# Shaping a nanobody against a Cetobacterium polyketide cyclase/dehydrase

The starting design was a nanobody that sat against a hydrophobic helix of a Cetobacterium polyketide cyclase/dehydrase, with CDR3 reaching across to the neighbouring strands and loops. All structures were predicted, and the effect of each sequence change was inferred from the modelled interface rather than measured.

Target sequence: MGVICMELKELNEKVPFFVQGIDIEAPKDFVFKLISDYSKHALWITGLEDEKHTDAPEVTGSTFCEKIKMYGFKEEYCGKVLAYEEGKMYQIEVGDKWVDFKLEYDFEEVNPTKTHLILTAWTLKGTSLHKLFNVFNKRILEDQLTRLKVVAETEFNKTK

Starting nanobody: QVQLQESGGGLVQPGGSLRLSCAASGFTFSEAMLSWVRQAPGEGREWVSSIIGIGDDTYYADSVKGRFTIARDNVKNTLYLLMDSLKSDDTAVYYCAKPPEDRMSASLFGYWGQGTQVTVSS

Predicted starting complex, target first:
């Protein structure tokens, strides 16, 4: 890792840098919609100010852009839906001009009110420092899983 | 407002030592990824070292391993680079830097200090 921190490369890594699961006390279809439904994203995506999309999330290849506010900066992250299997799996590509990730959410029913959610992440584009940044990015994804659990359980309890 | 201010640079003979400091404010210091990056005259910017997360995991470029130590003081919100066994090739402006927070980061350090000059000459 030397002089070249600004050069962007196609990496398309086949081994994910992150694979973790979490148990959520909410039904599988409820958790699936929380994650995939654009109207639900404001509940769990930190700093989301606006989101635009070309089609519903069940249309493979549909694109989206999210405007996120961070410490007085506004950033735009765009992506597309790579796969949508209702109640089972949701896979997206998302990133900015410096990095692209593939994220996959897998949903397993433990019982009618309990779901096991697995999040997997790969790096598609990055710089020569992407492995270093992925150490930081693992913490971001762990926090996302914890937030999804809390939000899903809170929102499901409101339906009872 | 993220603020980063480096200090501690100077002129030193080969084999000498320096401690650089970076005073920081405007973000949660103890949880951040913080880095030192240097730029020699006429060169691109070169990553030197990083410290990541609450556990203070440390990472070094091959060119500085065993000679430089990154550390931080979470009470003073200050990042350090302890440089030993300095060589003429270490002559550069040294910057502290951090990426944007709350998202999976690009390989870009979005916030930078003004830099501090280190000159190693006989």
């Amino acid at each position: 890792m030397g002089v070249i921190c600004m050069e962007l490369k196609e990496l398309n890594e086949k081994v994910p840098f992150f694979v973790q699961g979490i148990d959520i006390e909410a039904p599988k279809d409820f958790v699936f919609k929380l994650i995939s439904d654009y109207s639900k994203h404001a509940l769990w995506i930190t700093g989301l100010e606006d989101e635009k999309h070309t089609d519903a999330p069940e249309v493979t290849g549909s694109t989206f852009c999210e405007k996120i506010k961070m410490y007085g900066f506004k950033e735009e992250y765009c992506g597309k839906v790579l796969a949508y299997e209702e109640g089972k799996m949701y896979q997206i590509e998302v990133g900015d001009k410096w990095v692209d990730f593939k994220l996959e959410y897998d949903f397993e029913e433990v019982n009618p009110t309990k779901t096991h959610l697995i999040l997997t992440a790969w790096t598609l584009k990055g710089t020569s420092l992407h492995k270093l940044f992925n150490v930081f990015n693992k913490r971001i994804l762990e926090d996302q899983l914890t937030r999804l659990k809390v939000v899903a359980e809170t929102e499901f309890n409101k339906t009872k | 407002q993220v603020q980063l201010q480096e200090s501690g640079g100077g002129l030193v003979q080969p084999g000498g030592s320096l401690r650089l400091s970076c005073a920081a404010s405007g973000f949660t210091f103890s949880e951040a990824m913080l880095s030192w990056v240097r730029q020699a005259p006429g060169e691109g910017r070169e990553w030197v070292s990083s410290i990541i997360g609450i556990g203070d995991d440390t990472y070094y470029a091959d060119s500085v391993k065993g000679r430089f130590t990154i550390a931080r003081d979470n009470v003073k919100n200050t990042l350090y680079l302890l440089m030993d066994s300095l060589k003429s090739d270490d002559t550069a402006v040294y910057y502290c830097a951090k990426p944007p927070e709350d998202r999976m980061s690009a390989s870009l350090f979005g916030y930078w200090g003004q830099g501090t000059q280190v000159t190693v000459s006989s």

Numbering is sequential along each chain, with no antibody scheme applied. The nanobody's Met33, Trp47, Ser50, Ile52, Tyr59, Pro99 and Phe109 covered a patch formed by target Leu129, Leu132, Phe133, Val135 and Phe136. In CDR3, Met104 lay among target Phe101, Leu103, Ile140 and Leu141, while Ser105 made a backbone hydrogen bond to target Asn137.

## Pro100Asn + Ala106Ser + Leu108Gly

Pro100Asn + Ala106Ser + Leu108Gly was predicted to strengthen binding and became the working design. Ser106 stayed against target Trp98, but Gly108 gave up the leucine's packing on target Met6 and Trp98. Elsewhere, nanobody Val2, Glu101 and Asp102 picked up target Tyr71, Phe136 and Ile68, respectively. Removing a proline and adding a glycine may have let the loop settle differently.

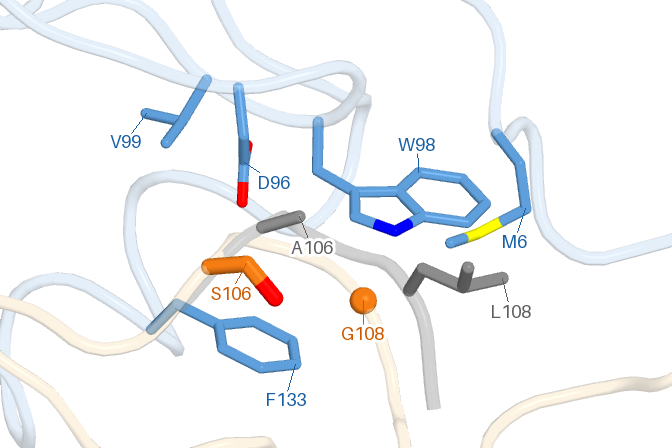
Ala106Ser and Leu108Gly near target Met6, Trp98 and Phe133, with old side chains gray, new ones orange and target residues blue. Here and below, any dashes link polar atoms that lie close in one sampled model; only those that persist from model to model count as bonds in the text.

## Gly26Ile + Asn100Glu

Gly26Ile + Asn100Glu was predicted to be very harmful, and the nanobody could no longer be placed reliably. Gly26 had grazed target Tyr71, and Asn100 target Glu75 and Tyr77. A new carboxylate near Glu75 may have been repelled.

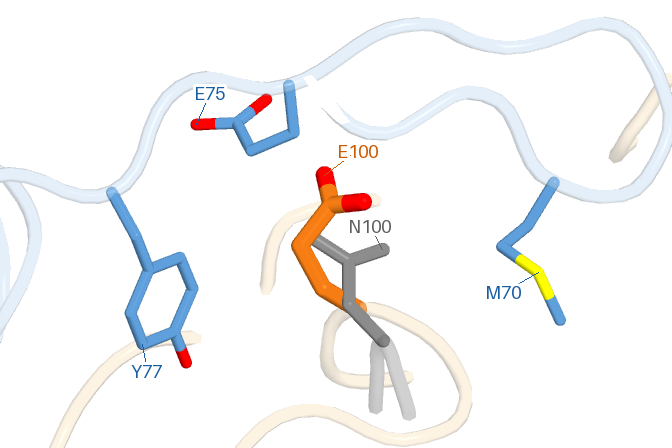
Asn100Glu beside target Met70, Glu75 and Tyr77.

## Gly53Gln + Lys98Trp

Predicted binding weakened sharply with Gly53Gln + Lys98Trp, leaving no dependable pose. The original residues had only brushed target Arg139 and Tyr71, respectively, so lost contacts explain little. The added bulk may not have fitted.

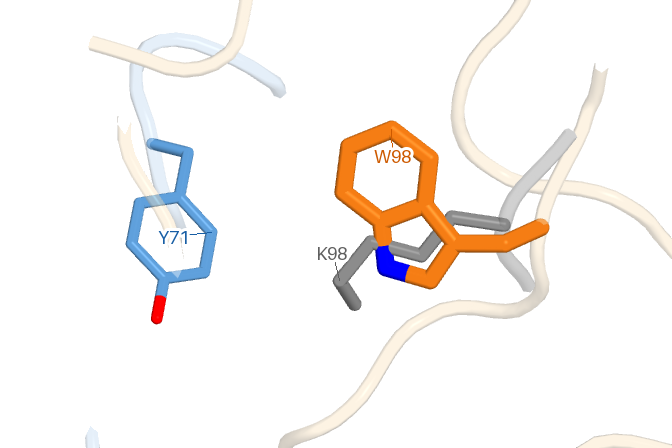
Lys98Trp beside target Tyr71.

## Ala32Gly + Ile52Leu + Tyr111Ile

Ala32Gly + Ile52Leu + Tyr111Ile was predicted to weaken binding greatly, and its placement was uncertain. Ile52 had rested on target Val135 and Phe136. Tyr111 had lain against target Tyr71 and Phe73 and hydrogen-bonded to the backbone of Met70, a combination that an isoleucine side chain cannot offer.

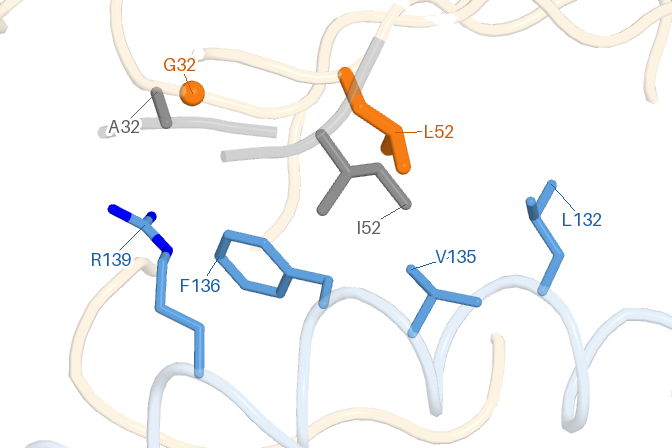
Ile52Leu and Ala32Gly near target Val135, Phe136 and Arg139.

## Ile52Val + Gly53Asn + Pro99Ala

The variant Ile52Val + Gly53Asn + Pro99Ala was predicted to be harmful and gave no trustworthy complex. Ile52 and Pro99 had together covered target Phe133, Val135 and Phe136, and smaller side chains probably covered them less well.

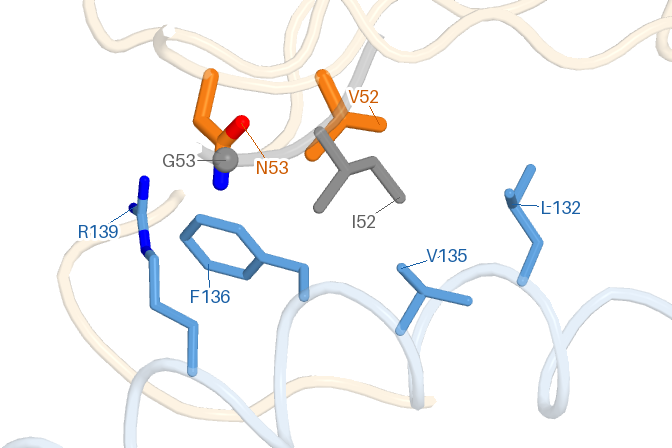
Ile52Val and Gly53Asn near target Val135, Phe136 and Arg139.

## Tyr59Met + Met104Val + Ser105Phe

Tyr59Met + Met104Val + Ser105Phe was predicted to be very harmful, with no settled pose. Tyr59 had covered target Leu132 and Val135, while Met104 had reached target Phe17, Phe101, Leu103 and Leu141. Valine may have been too short there, and phenylalanine may have disturbed the backbone hydrogen bond from position 105 to target Asn137.

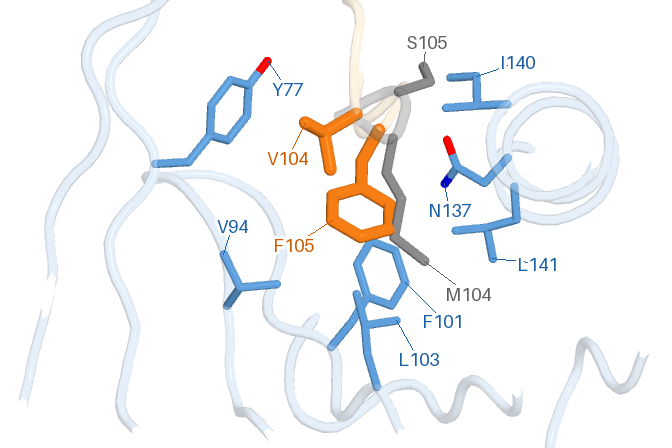
Ser105Phe and Met104Val among target Tyr77, Phe101, Asn137 and Leu141.

## Met104Arg + Phe109Tyr

With Met104Arg + Phe109Tyr, binding was predicted to weaken greatly, and no reliable arrangement emerged. Met104 had occupied a largely hydrophobic site, and Phe109 had rested on target Leu129 and Phe133. Burying a charge or a hydroxyl in such places was probably costly.

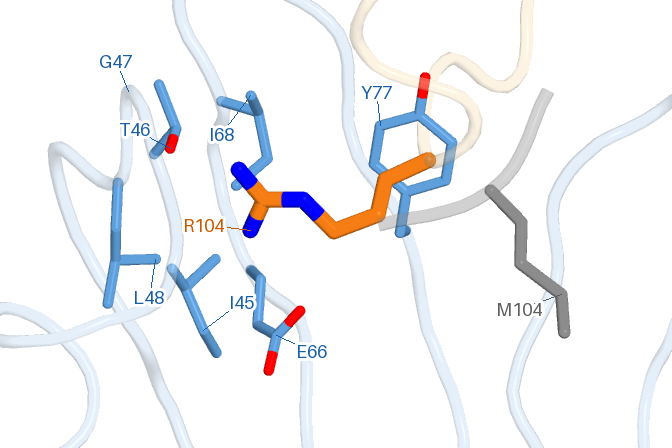
Met104Arg laid onto the working design's pose, near target Ile45, Glu66, Ile68 and Tyr77.

## Phe27Asp + Arg103Lys

Phe27Asp + Arg103Lys was predicted to be harmless but offered no gain, so it was not kept. Asp27 lost the ring's contact with target Tyr71. Arg103 had touched target Ile45 and formed a salt bridge with Glu66, whereas Lys103 only grazed target Lys74. The nanobody also sat differently, so this did not show that those contacts were dispensable in the old pose.

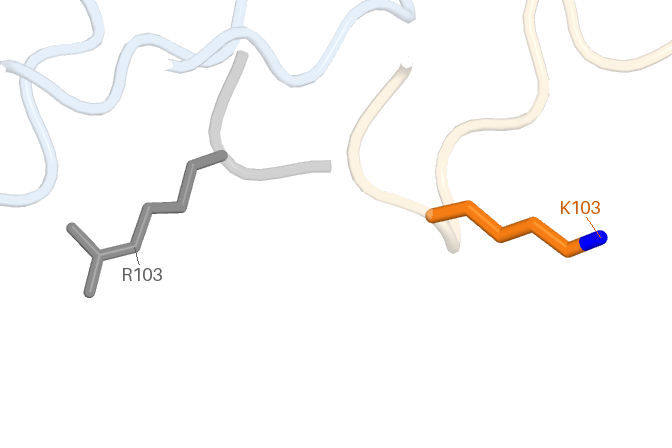
Arg103Lys with the old binder laid onto the new pose, and no target residue close enough to draw.

## Glu31Asp + Ser50Arg

Glu31Asp + Ser50Arg was predicted to be very harmful and left the pose unresolved. Glu31 had made only glancing contacts, but the small Ser50 had sat directly against target Leu132, where a long, charged arginine probably had little room.

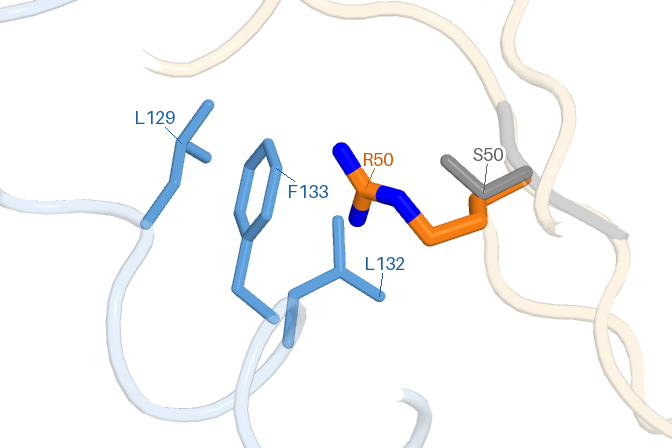
Ser50Arg laid onto the working design's pose, near target Leu129, Leu132 and Phe133.

## Ser105Pro + Ser107Gly

Ser105Pro + Ser107Gly was predicted to be helpful and was carried forward. Ser105 had touched target Phe136 and made a backbone hydrogen bond to Asn137; proline instead nestled against target Phe101, Asn137 and Ile140. Gly107 lost the serine's backbone hydrogen bond to target Thr127, and nanobody Glu101 moved against target Glu75 and Tyr77. The proline's nonpolar packing, perhaps eased by a flexible glycine nearby, may have outweighed the lost bonds.

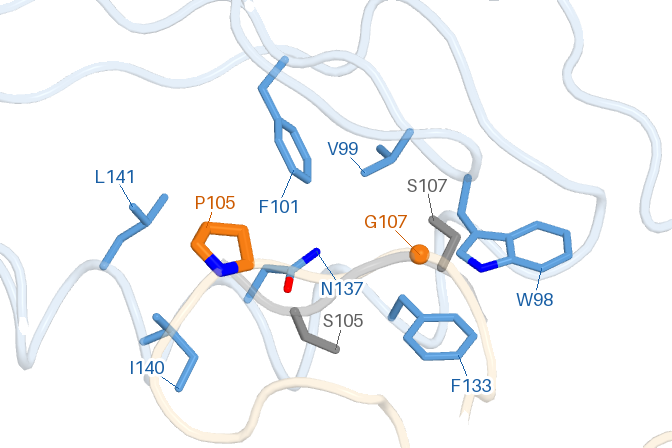
Ser105Pro and Ser107Gly near target Trp98, Phe101, Asn137 and Ile140.

## Thr28Asp + Pro105Ser

Thr28Asp + Pro105Ser was predicted to weaken binding. Position 28 skimmed target Tyr71 before and after, whereas the restored serine lost the proline's close fit against target Phe101, Asn137 and Ile140. A new salt bridge from nanobody Glu31 to target Arg139 apparently did not compensate. This pointed to the proline's value without isolating it.

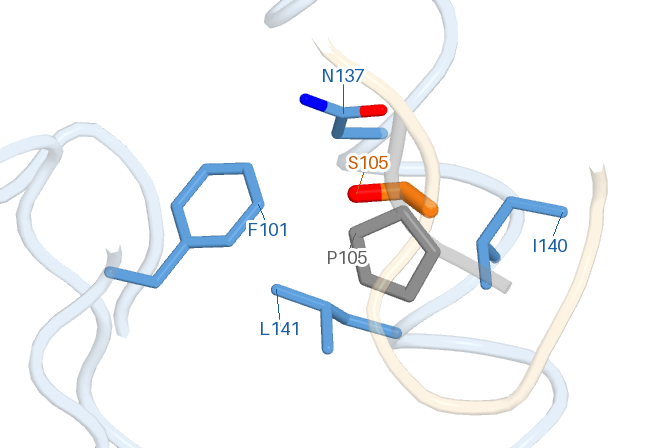
Pro105Ser beside target Phe101, Asn137, Ile140 and Leu141.

## Pro105Ser + Gly107Ser + Gly108Phe

Pro105Ser + Gly107Ser + Gly108Phe was predicted to be very harmful, yielding no credible pose. It removed the proline and put a large ring where Gly108 had only brushed target Trp98 and Phe133. The loop may have needed glycine's small size or backbone freedom there.

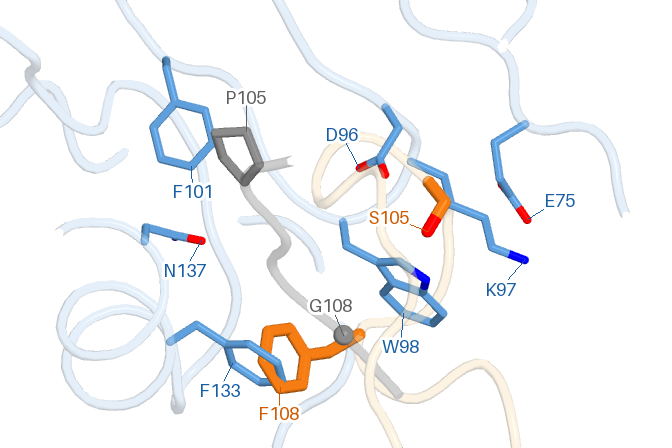
Pro105Ser and Gly108Phe laid onto the working design's pose, near target Trp98, Phe101 and Phe133.

## Gly53Asp + Tyr59Phe + Ser106Gln

For Gly53Asp + Tyr59Phe + Ser106Gln, the prediction was much weaker binding, without a dependable placement. Ser106 had touched target Phe136 and made a backbone hydrogen bond to Asn137, which a longer glutamine may have disrupted. Gly53 had lain near target Arg139, but any attraction to aspartate did not rescue the variant.

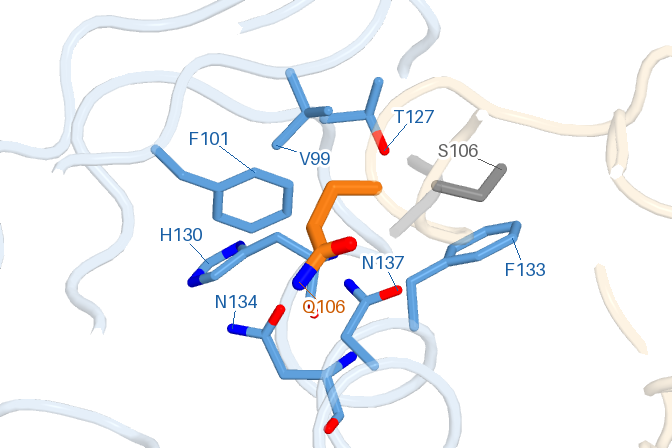
Ser106Gln laid onto the working design's pose, near target Phe133, Asn134 and Asn137.

## Ser50Ile + Met104Val

Ser50Ile + Met104Val was predicted to weaken binding greatly. Val104 kept the methionine's contact with target Tyr77 and added Val94. Ile50, however, met target Leu132 more loosely than serine had, and nanobody Trp47 and Ile52 lost their packing on target Leu132 and Phe136, respectively. The larger residue at 50 may have wedged this face away from the helix.

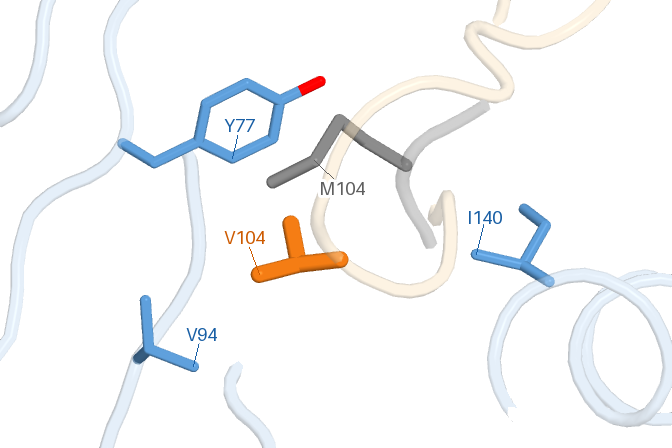
Met104Val near target Tyr77, Val94 and Ile140.

## Glu101Leu + Met104Leu

Glu101Leu + Met104Leu was predicted to strengthen binding and became the working design. Glu101 had hydrogen-bonded to target Tyr77 but sat close to the acidic Glu75 and Asp96. Leu101 lay against target Met70, Glu75 and Tyr77, presumably relieving that repulsion. Leu104 exchanged target Tyr77 for Ile45 and Ile68, and nanobody Trp47 gained a backbone hydrogen bond with target Gly2. Either substitution, or both, could account for the gain.

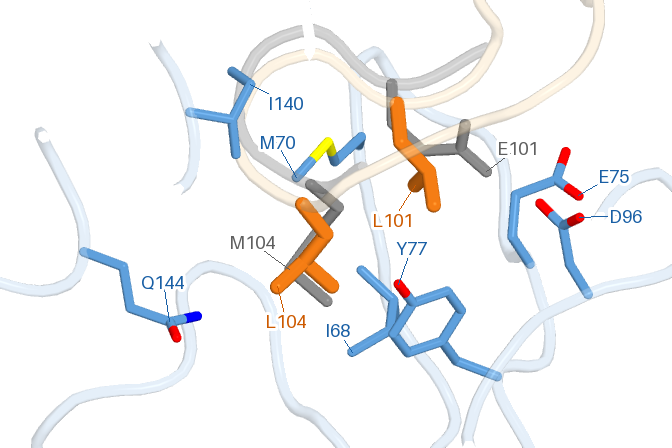
Glu101Leu and Met104Leu near target Ile68, Met70, Glu75, Tyr77 and Asp96.

## Asp102Gly + Ser106Val + Gly107Arg

Asp102Gly + Ser106Val + Gly107Arg was predicted to be very harmful, and the complex was poorly defined. Glycine removed the Asp102 side chain, which had hydrogen-bonded to target Tyr71. Valine and arginine may also have crowded the turn that ran past target Asn137, Trp98 and Phe133.

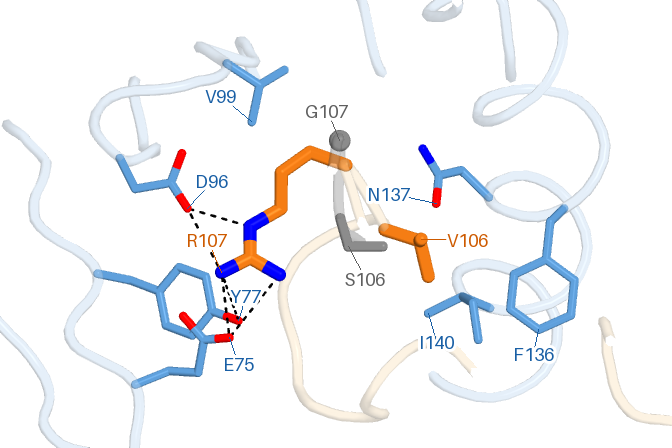
Gly107Arg and Ser106Val near target Asp96, Val99, Phe136 and Asn137.

## The design with Pro100Asn + Glu101Leu + Met104Leu + Ser105Pro + Ala106Ser + Ser107Gly + Leu108Gly

The best design carried these seven substitutions, all in CDR3. It was predicted to bind far better than the start, with a confidently modelled interface.

Final nanobody: QVQLQESGGGLVQPGGSLRLSCAASGFTFSEAMLSWVRQAPGEGREWVSSIIGIGDDTYYADSVKGRFTIARDNVKNTLYLLMDSLKSDDTAVYYCAKPNLDRLPSGGFGYWGQGTQVTVSS

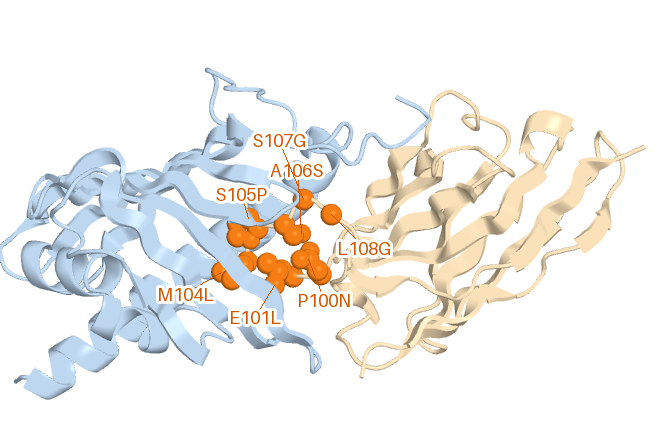
The whole final complex, with the target pale blue, the nanobody pale orange and side chains that differ from the start as orange spheres.

The predictions favored hydrophobic cover over the target's Leu129 to Phe136 stretch, supplied by nanobody Met33, Trp47, Ile52, Tyr59, Pro99 and Phe109 around a small residue at 50. Target Tyr71 was met by nanobody Val2, the aromatic Phe27 and Tyr111, and a hydrogen bond from Asp102. The backbones of nanobody Arg45 and Trp47 bonded to target Ile4 and Gly2.

Within CDR3, the predictions favored leucines at 101 and 104, a proline at 105 against target Phe101 and Ile140, and small residues from 106 to 108, with a backbone hydrogen bond to target Asn137. Because substitutions always came in groups, these preferences remain inferences. With that caveat, the predictions argued against acidic side chains near target Glu75, valine or arginine at nanobody position 104, and bulk at positions 50, 53 and 106 to 108.